The site on YceD, a large ribosomal RNA subunit accumulation protein from Acidiferrobacter, posed a problem of mixed chemistry. Hydrophobic side chains lay beside exposed backbone and charged residues, so a binder had to cover nonpolar surface while compensating any polar groups it shielded from water.

Target sequence: MESGFLPRSVDPERAADQGLVFVAPLDAAPLTRLRQLAAGDAGRISSRLAFLRDEQGRAVMEGHAEASLPLLCQRCAAVFRFELHADWRRIFVRSEADEQDLAEKGVDVCYHDGPLNVADVVEEELVLALPMAPRHPEGCESILRPAAGTHPFAGLAGLLKRDRRDNRN

Starting binder, a three-helix protein of 73 residues: DIEEILDFIERNPDDEDAAEAFDEAYEAVKAAIEERDRNGLATPEEEREDNEALRRLRKMRLEYYLKMIARRQ

Modelled complex:
């Protein structure tokens, strides 16, 4: 099926004109931002990138990536494997002004000057999917959190209370 | 309020409660979008507001991680 490589770069306009679809693994080793946020190596990332035109003739990328990352659980401090899934859709526009105008209308678009770096896009979307406070899917007990808080949702209330106390001095 | 949470995170970058609150807000927005896409029509205004909220949360999360990486090295 695939040659086993994603292209290093792609012109989204040309790829959309050709309706290109890339299905290939991506090596996580060069993705330093993702590695620095994980507790170990992710290995291979499963990815699919599809380029198409929308009804307005704009270039669109629809992407999917999956990775199994070792992460440190926020509640118990144990390392566990987190199944990371990212799905994204980017609409490409040809100017920063168009980007700002469409964003104000709630259309998620991006301006890109030059070829798209494929690995950077996939890494960015995986980072965006990474929870800031990862935890086991089953309820593990926090070594420190139950003593400091009363309930998982107390975080919102605690955030407001802590903010008020800190801001006063 | 998402802006209030993010302001708190920026002032308190090591606070685990703030990170949990952000993740809860992020997942709530994603779930609302997915439910509306599956089950029925939101108004165009509601769709625009939800999409904008998710876009802002995604950019803020990315900025948070980039700051964390820069602080470590």
């Amino acid at each position: 099926m695939e040659s086993g490589f994603l292209p290093r770069s792609v012109d989204p306009e040309r790829a959309a004109d050709q309706g290109l679809v890339f299905v290939a693994p991506l090596d996580a080793a060069p993705l330093t931002r993702l590695r620095q946020l994980a507790a170990g190596d992710a290995g291979r990332i499963s990815s699919r990138l599809a380029f198409l035109r929308d009804e307005q003739g704009r270039a669109v990328m629809e992407g999917h990536a999956e990775a199994s990352l070792p992460l440190l659980c926020q509640r118990c401090a144990a390392v566990f494997r987190f199944e990371l899934h990212a799905d994204w859709r980017r609409i490409f526009v040809r100017s920063e002004a168009d980007e700002q105008d469409l964003a104000e209308k709630g259309v998620d678009v991006c301006y890109h000057d030059g070829p798209l770096n494929v690995a950077d896009v996939v890494e960015e979307e995986l980072v965006l999917a990474l929870p800031m406070a990862p935890r086991h899917p089953e309820g593990c007990e926090s070594i420190l959190r139950p003593a400091a808080g009363t309930h998982p949702f107390a975080g919102l209330a605690g955030l407001l209370k802590r903010d008020r106390r800190d801001n006063r001095n | 309020d998402i802006e209030e949470i993010l302001d708190f995170i920026e002032r308190n970058p090591d606070d685990e409660d703030a990170a949990e609150a952000f993740d809860e807000a992020y997942e709530a927005v994603k779930a609302a979008i997915e439910e509306r896409d599956r089950n029925g029509l939101a108004t165009p205004e509601e769709e625009r507001e939800d999409n904008e909220a998710l876009r802002r949360l995604r950019k803020m999360r990315l900025e948070y991680y980039l700051k964390m990486i820069a602080r470590r090295q």

All structures and effects described here came from computational prediction and assessment of the interface, and none was measured. Each trial mutated the best design up to that point, called the parent sequence.

## Trial 1: D15S, D17K, A19L, R55K

Together, D15S, D17K, A19L and R55K were predicted to diminish binding sharply. In the parent sequence, D17 formed a salt bridge with target R145 and A19 lay against target M132. Charge reversal or crowding might have disturbed that region, but the variant could not be placed reliably, leaving the cause unresolved.

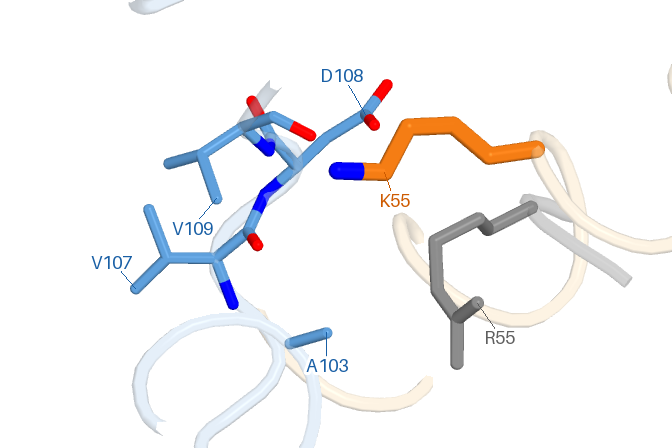
R55K, overlaid on the parent pose near target V107 and D108, with the old side chain gray, the new one orange and target residues blue. The close-ups each come from a single predicted structure, whose polar contacts are dashed; the discussion ignores those that don't recur across predictions.

## Trial 2: E20V, R61F

Predicted affinity was far lower with E20V and R61F. Binder E20 had paired with target R145, while R61 had hydrogen-bonded to the target backbone at L128 and L130 and rested on L128 and M132. Neither new side chain could supply those polar interactions, perhaps explaining why no dependable binding mode emerged.

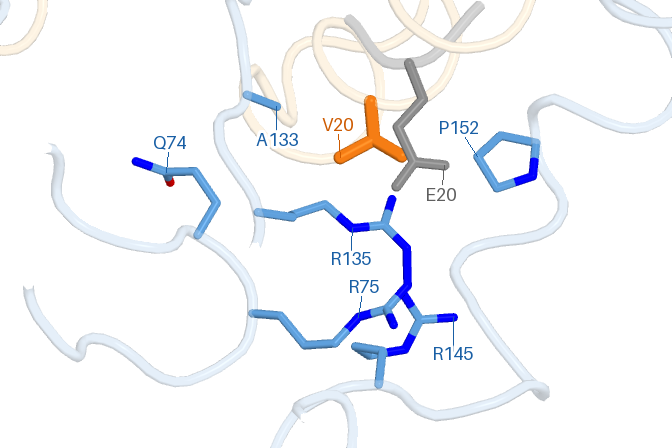
E20V near target A133, R135 and R145.

## Trial 3: D15W, R61F

Combining D15W with R61F also gave far lower predicted affinity and an uncertain placement. Binder D15 had made no persistent contact, so suspicion fell on R61F: a phenyl ring cannot donate hydrogen bonds to backbone carbonyls as arginine does.

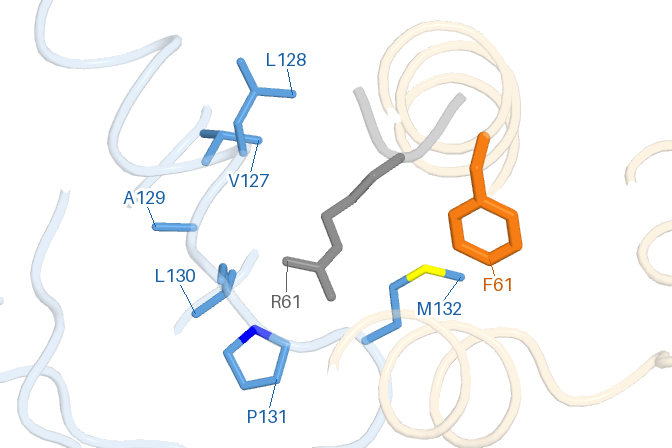
R61F, overlaid on the parent pose beside target L128, L130 and M132.

## Trial 4: E16Y, R58M

E16Y and R58M were predicted to diminish binding. Binder Y16 retained contact with target Q74 and added R75, while M58 stayed on target L128 but lost the salt bridge to E125. The binder shifted and its R55 took over that pairing, yet its R61 and Y65 lost packing on target L128 and V127, respectively. The new contacts apparently did not repay these losses.

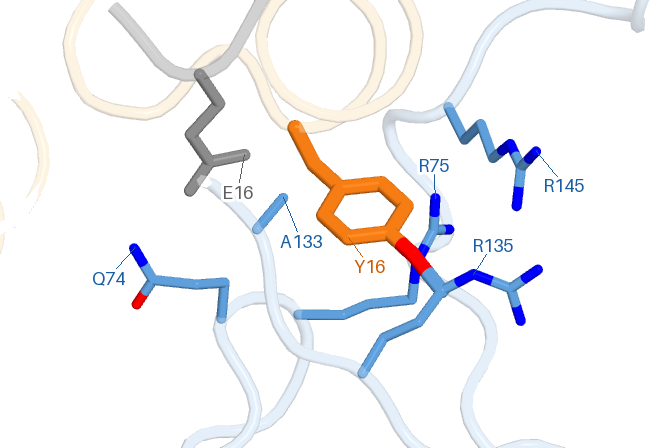
E16Y beside target Q74 and R75.

## Trial 5: E24F, R72T

E24F with R72T left predicted affinity about the same. Binder F24 reached target F153, where glutamate had made no lasting contact, but T72 gave up the hydrogen bond to the backbone of target Q36. Packing on target L156 and Q74 was also lost, so gains and losses may have cancelled.

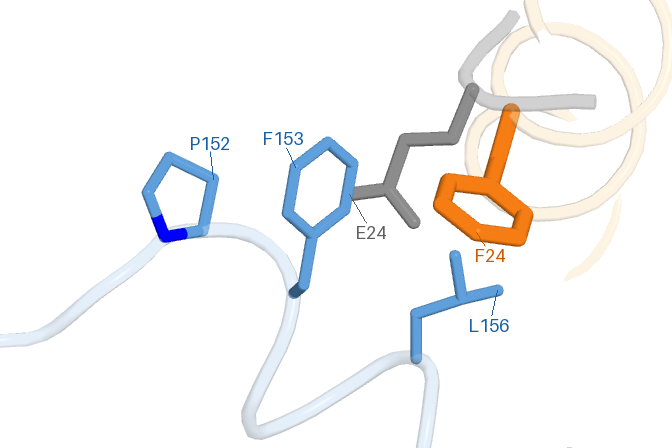
E24F near target P152, F153 and L156.

## Trial 6: D23F, R61H

A large drop in predicted affinity followed D23F and R61H, and no credible complex was obtained. Binder D23 had hydrogen-bonded to the target backbone at M132 and A133, next to the stretch held by binder R61. Phenylalanine lacks aspartate's acceptor oxygens and histidine lacks arginine's reach, so either mutation could have loosened this grip.

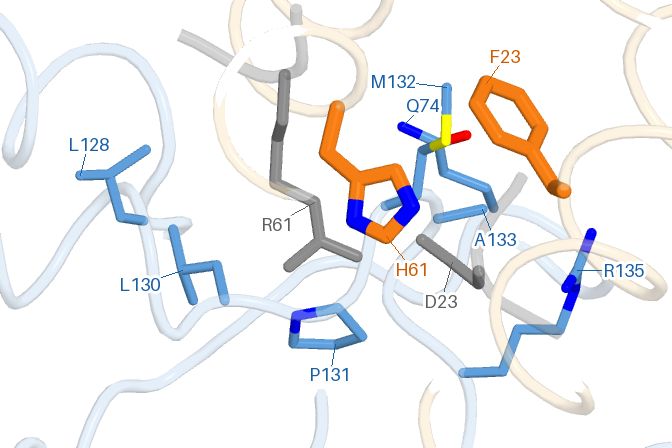
R61H and D23F around target L128, L130, M132 and A133.

## Trial 7: A19V, E20K, R48E, R61I

The mutations A19V, E20K, R48E and R61I were predicted to diminish binding greatly. The original residues had touched target M132, R145, E104 to G106, and L128, respectively; the new contacts could not be assigned. Removing binder R61 was again a plausible cause, although the charge reversals could also have contributed.

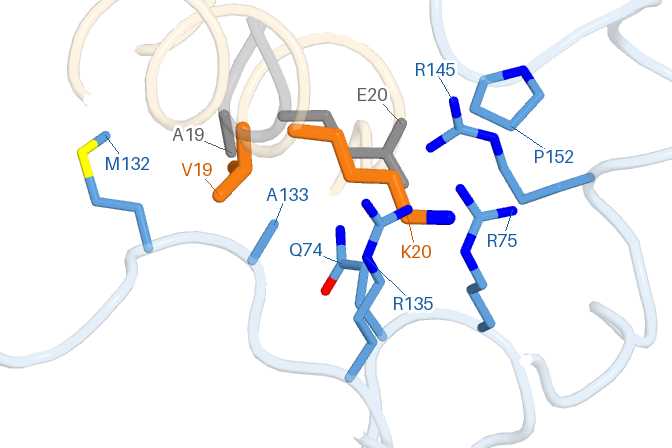
E20K and A19V, overlaid on the parent pose near target M132, R135 and R145.

## Trial 8: D15Q, D17Y, K59Y, Y65I

With D15Q, D17Y, K59Y and Y65I, predicted affinity was much lower and the binder's position was undefined. Its Y65 had sat among target L37, V127, L130 and M132 while hydrogen-bonding to nearby backbone. The smaller, branched isoleucine may have filled that hollow poorly, though D17Y also removed the charge that had paired with target R145.

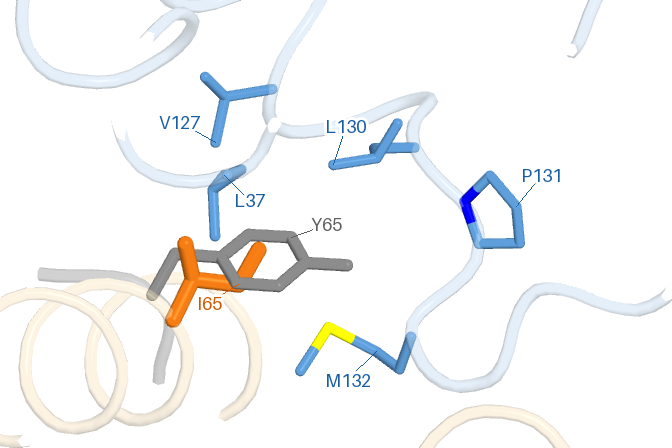
Y65I among target L37, V127, L130 and M132.

## Trial 9: I5T, F8Y, E20A, R55Q

Predicted binding hardly changed with I5T, F8Y, E20A and R55Q. In a shifted pose, binder T5 and Y8 reached target F153, and Q55 settled against target D108. The salt bridge from binder E20 to target R145 disappeared, while binder E16 gained one with target R75. E20 therefore seemed dispensable in this combination.

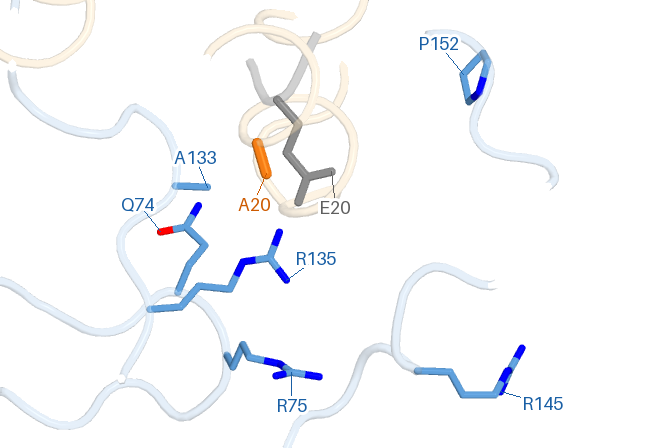
E20A near target A133, R135 and R145.

## Trial 10: R11K, A21E

R11K and A21E had no appreciable effect on predicted affinity, so the starting design remained the parent sequence. Binder position 11 stayed clear of the target, while E21 pressed on target L156, which alanine had only grazed. Further contacts appeared with target L160 and Q36; why these brought no benefit was unclear.

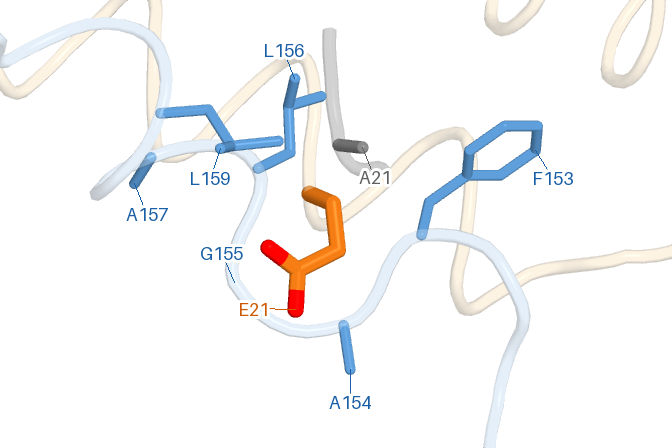
A21E beside target G155, L156 and L159.

## Trial 11: Y65F, A70E

Y65F and A70E were predicted to boost binding, and both entered the parent sequence. Binder F65 lost tyrosine's hydrogen bonds to the target backbone but kept its packing on target L37, V127, L130 and M132 and added P131. This hydrophobic hollow may have suited a ring without a hydroxyl. Binder E70, like alanine before it, made no lasting contact, although its contribution was not tested separately. The pose also shifted, bringing binder R58 near the like charge of target R90.

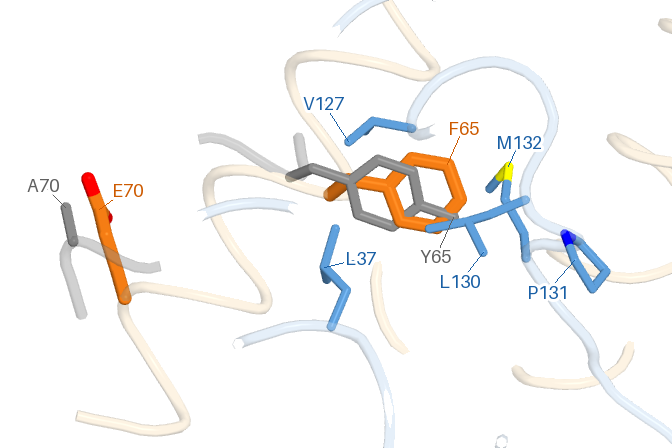
Y65F and A70E, with target L37, V127, L130, P131 and M132.

## Trial 12: E24R, I33R

After E24R and I33R, predicted affinity roughly matched that of the new parent sequence. Binder position 24 had no regular partner before or after, and the arginine at binder position 33 only brushed target D108. Both charges were probably too peripheral in this pose to matter.

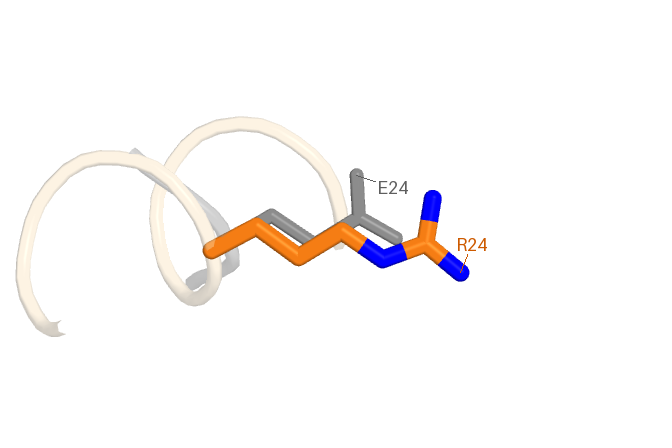
E24R, with no target residue close enough to be drawn.

## Trial 13: D1N, E4Y, A19P, F22L

Predicted affinity was higher with D1N, E4Y, A19P and F22L, and all were carried forward. Binder N1 remained free, Y4 gained a contact with target L160, and P19 and L22 lay on target M132 as their predecessors had. As the pose shifted, binder F8 and I9 met target L159, and binder D17 met target G155. Broader coverage of this leucine-rich target helix offered a likely explanation, but no single mutation could be credited.

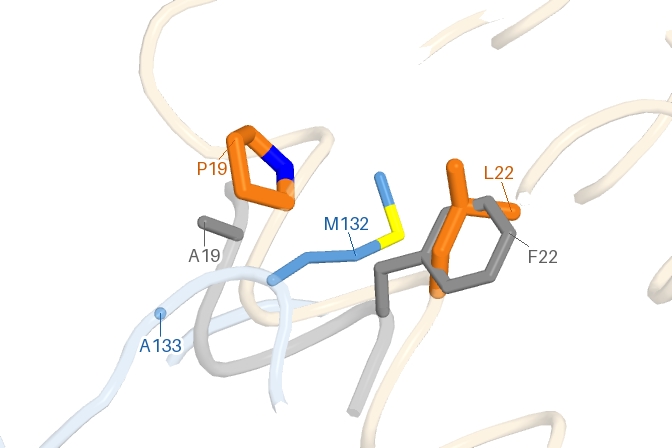
A19P and F22L beside target M132 and A133.

## Trial 14: F8Y, R55Q

The pair F8Y and R55Q was predicted to leave binding essentially unchanged. Binder Y8 kept its contact with target L159 and extended to D163, whereas Q55 still touched target D108 but lost arginine's salt bridge. One change may have offset the other.

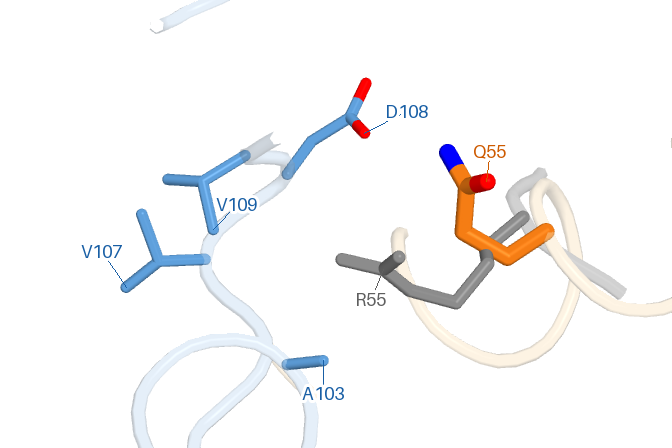
R55Q near target V107, D108 and V109.

## Trial 15: F8Y, I9L

Little happened to predicted affinity when F8Y was paired with I9L. Both binder positions stayed against target L159, although binder D17 lost its contact there. These conservative exchanges appeared to preserve enough nonpolar surface to cover the leucine.

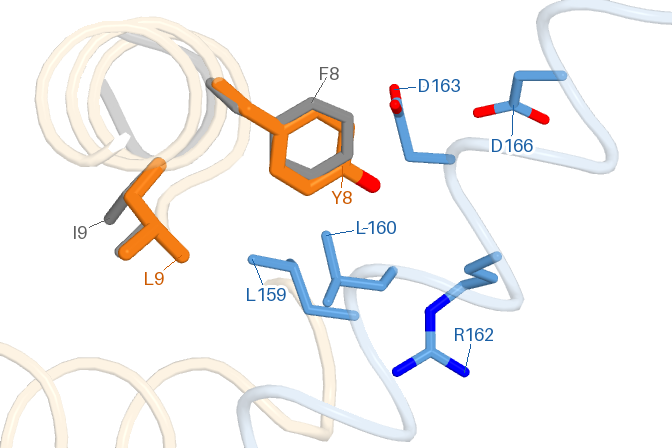
F8Y and I9L near target L159, L160 and D163.

## Trial 16: D17E, E20A, L22T, R55Q

D17E, E20A, L22T and R55Q gave about the same predicted affinity as the parent sequence. Binder residue 17 moved from target G155, G158 and L159 to H151, while T22 stayed on target M132. Salt bridges from binder E20 and R55 to target R135 and D108 were lost, as was further packing on target L156 and L159 in the shifted pose. The contacts did not explain this tolerance.

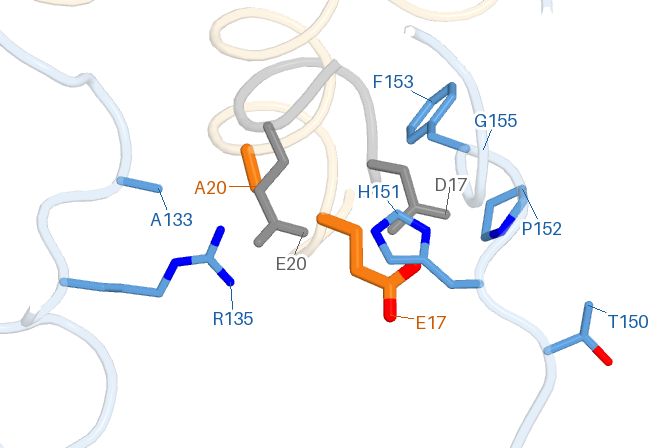
D17E and E20A near target R135, H151 and G155.

## Trial 17: E47R, Y64G

E47R and Y64G were predicted to boost binding and were retained. Binder position 47 had no persistent contact with either side chain. Glycine gave up most of the contact between binder Y64 and target M132, but binder M68 now lay on that methionine and F65 regained target P131. Removing the bulky ring may have let its neighbours settle closer, although an electrostatic contribution from E47R could not be excluded.

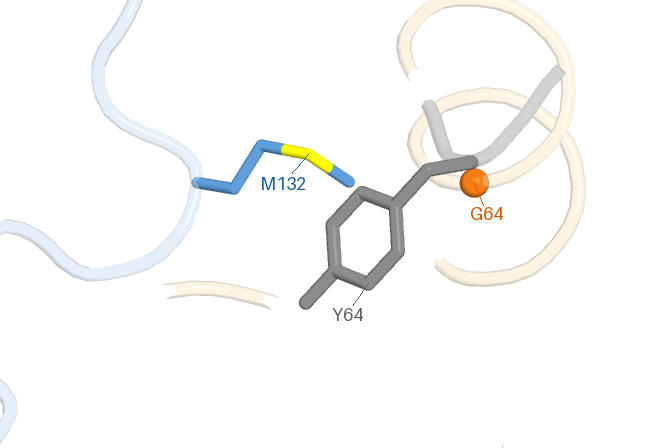
Y64G beside target M132.

## The resulting interface

The best design carried D1N, E4Y, A19P, F22L, E47R, Y64G, Y65F and A70E. Its interface was modelled with confidence, and its predicted affinity was far higher than at the start.

Final sequence: NIEYILDFIERNPDDEDAPEALDEAYEAVKAAIEERDRNGLATPEERREDNEALRRLRKMRLEGFLKMIERRQ

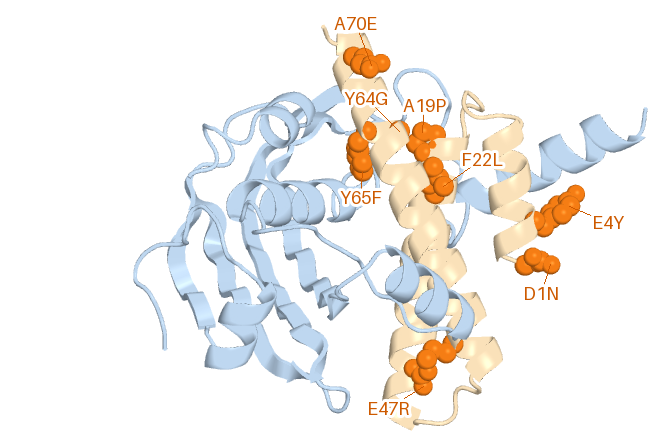
The final complex, with the target pale blue, the binder pale orange and side chains that differ from the start as orange spheres.

The predictions favored a binder that surrounded target M132 with nonpolar side chains while satisfying the adjacent backbone. Binder P19, L22, F65 and M68 supplied the packing, with the aromatic ring at position 65 also reaching target L37, V127 and L130, and I69 lying against target L37. A carboxylate at binder position 23 and an arginine at 61 supplied the hydrogen bonds.

The favored design also covered target L156, L159 and L160 with the hydrophobic or aromatic binder residues Y4, I5, F8, I9 and A21. Nearby, binder E24 hydrogen-bonded to the target backbone from A154 to L156, and binder D15, E16, D17 and E20 paired with target arginines, although peripheral salt bridges were often expendable.

The predictions argued most consistently against replacing binder R61. Losing D23, the ring at 65, the arginine at 58 or the acidic side chain at 17 also accompanied lower predicted affinity, though always alongside other mutations.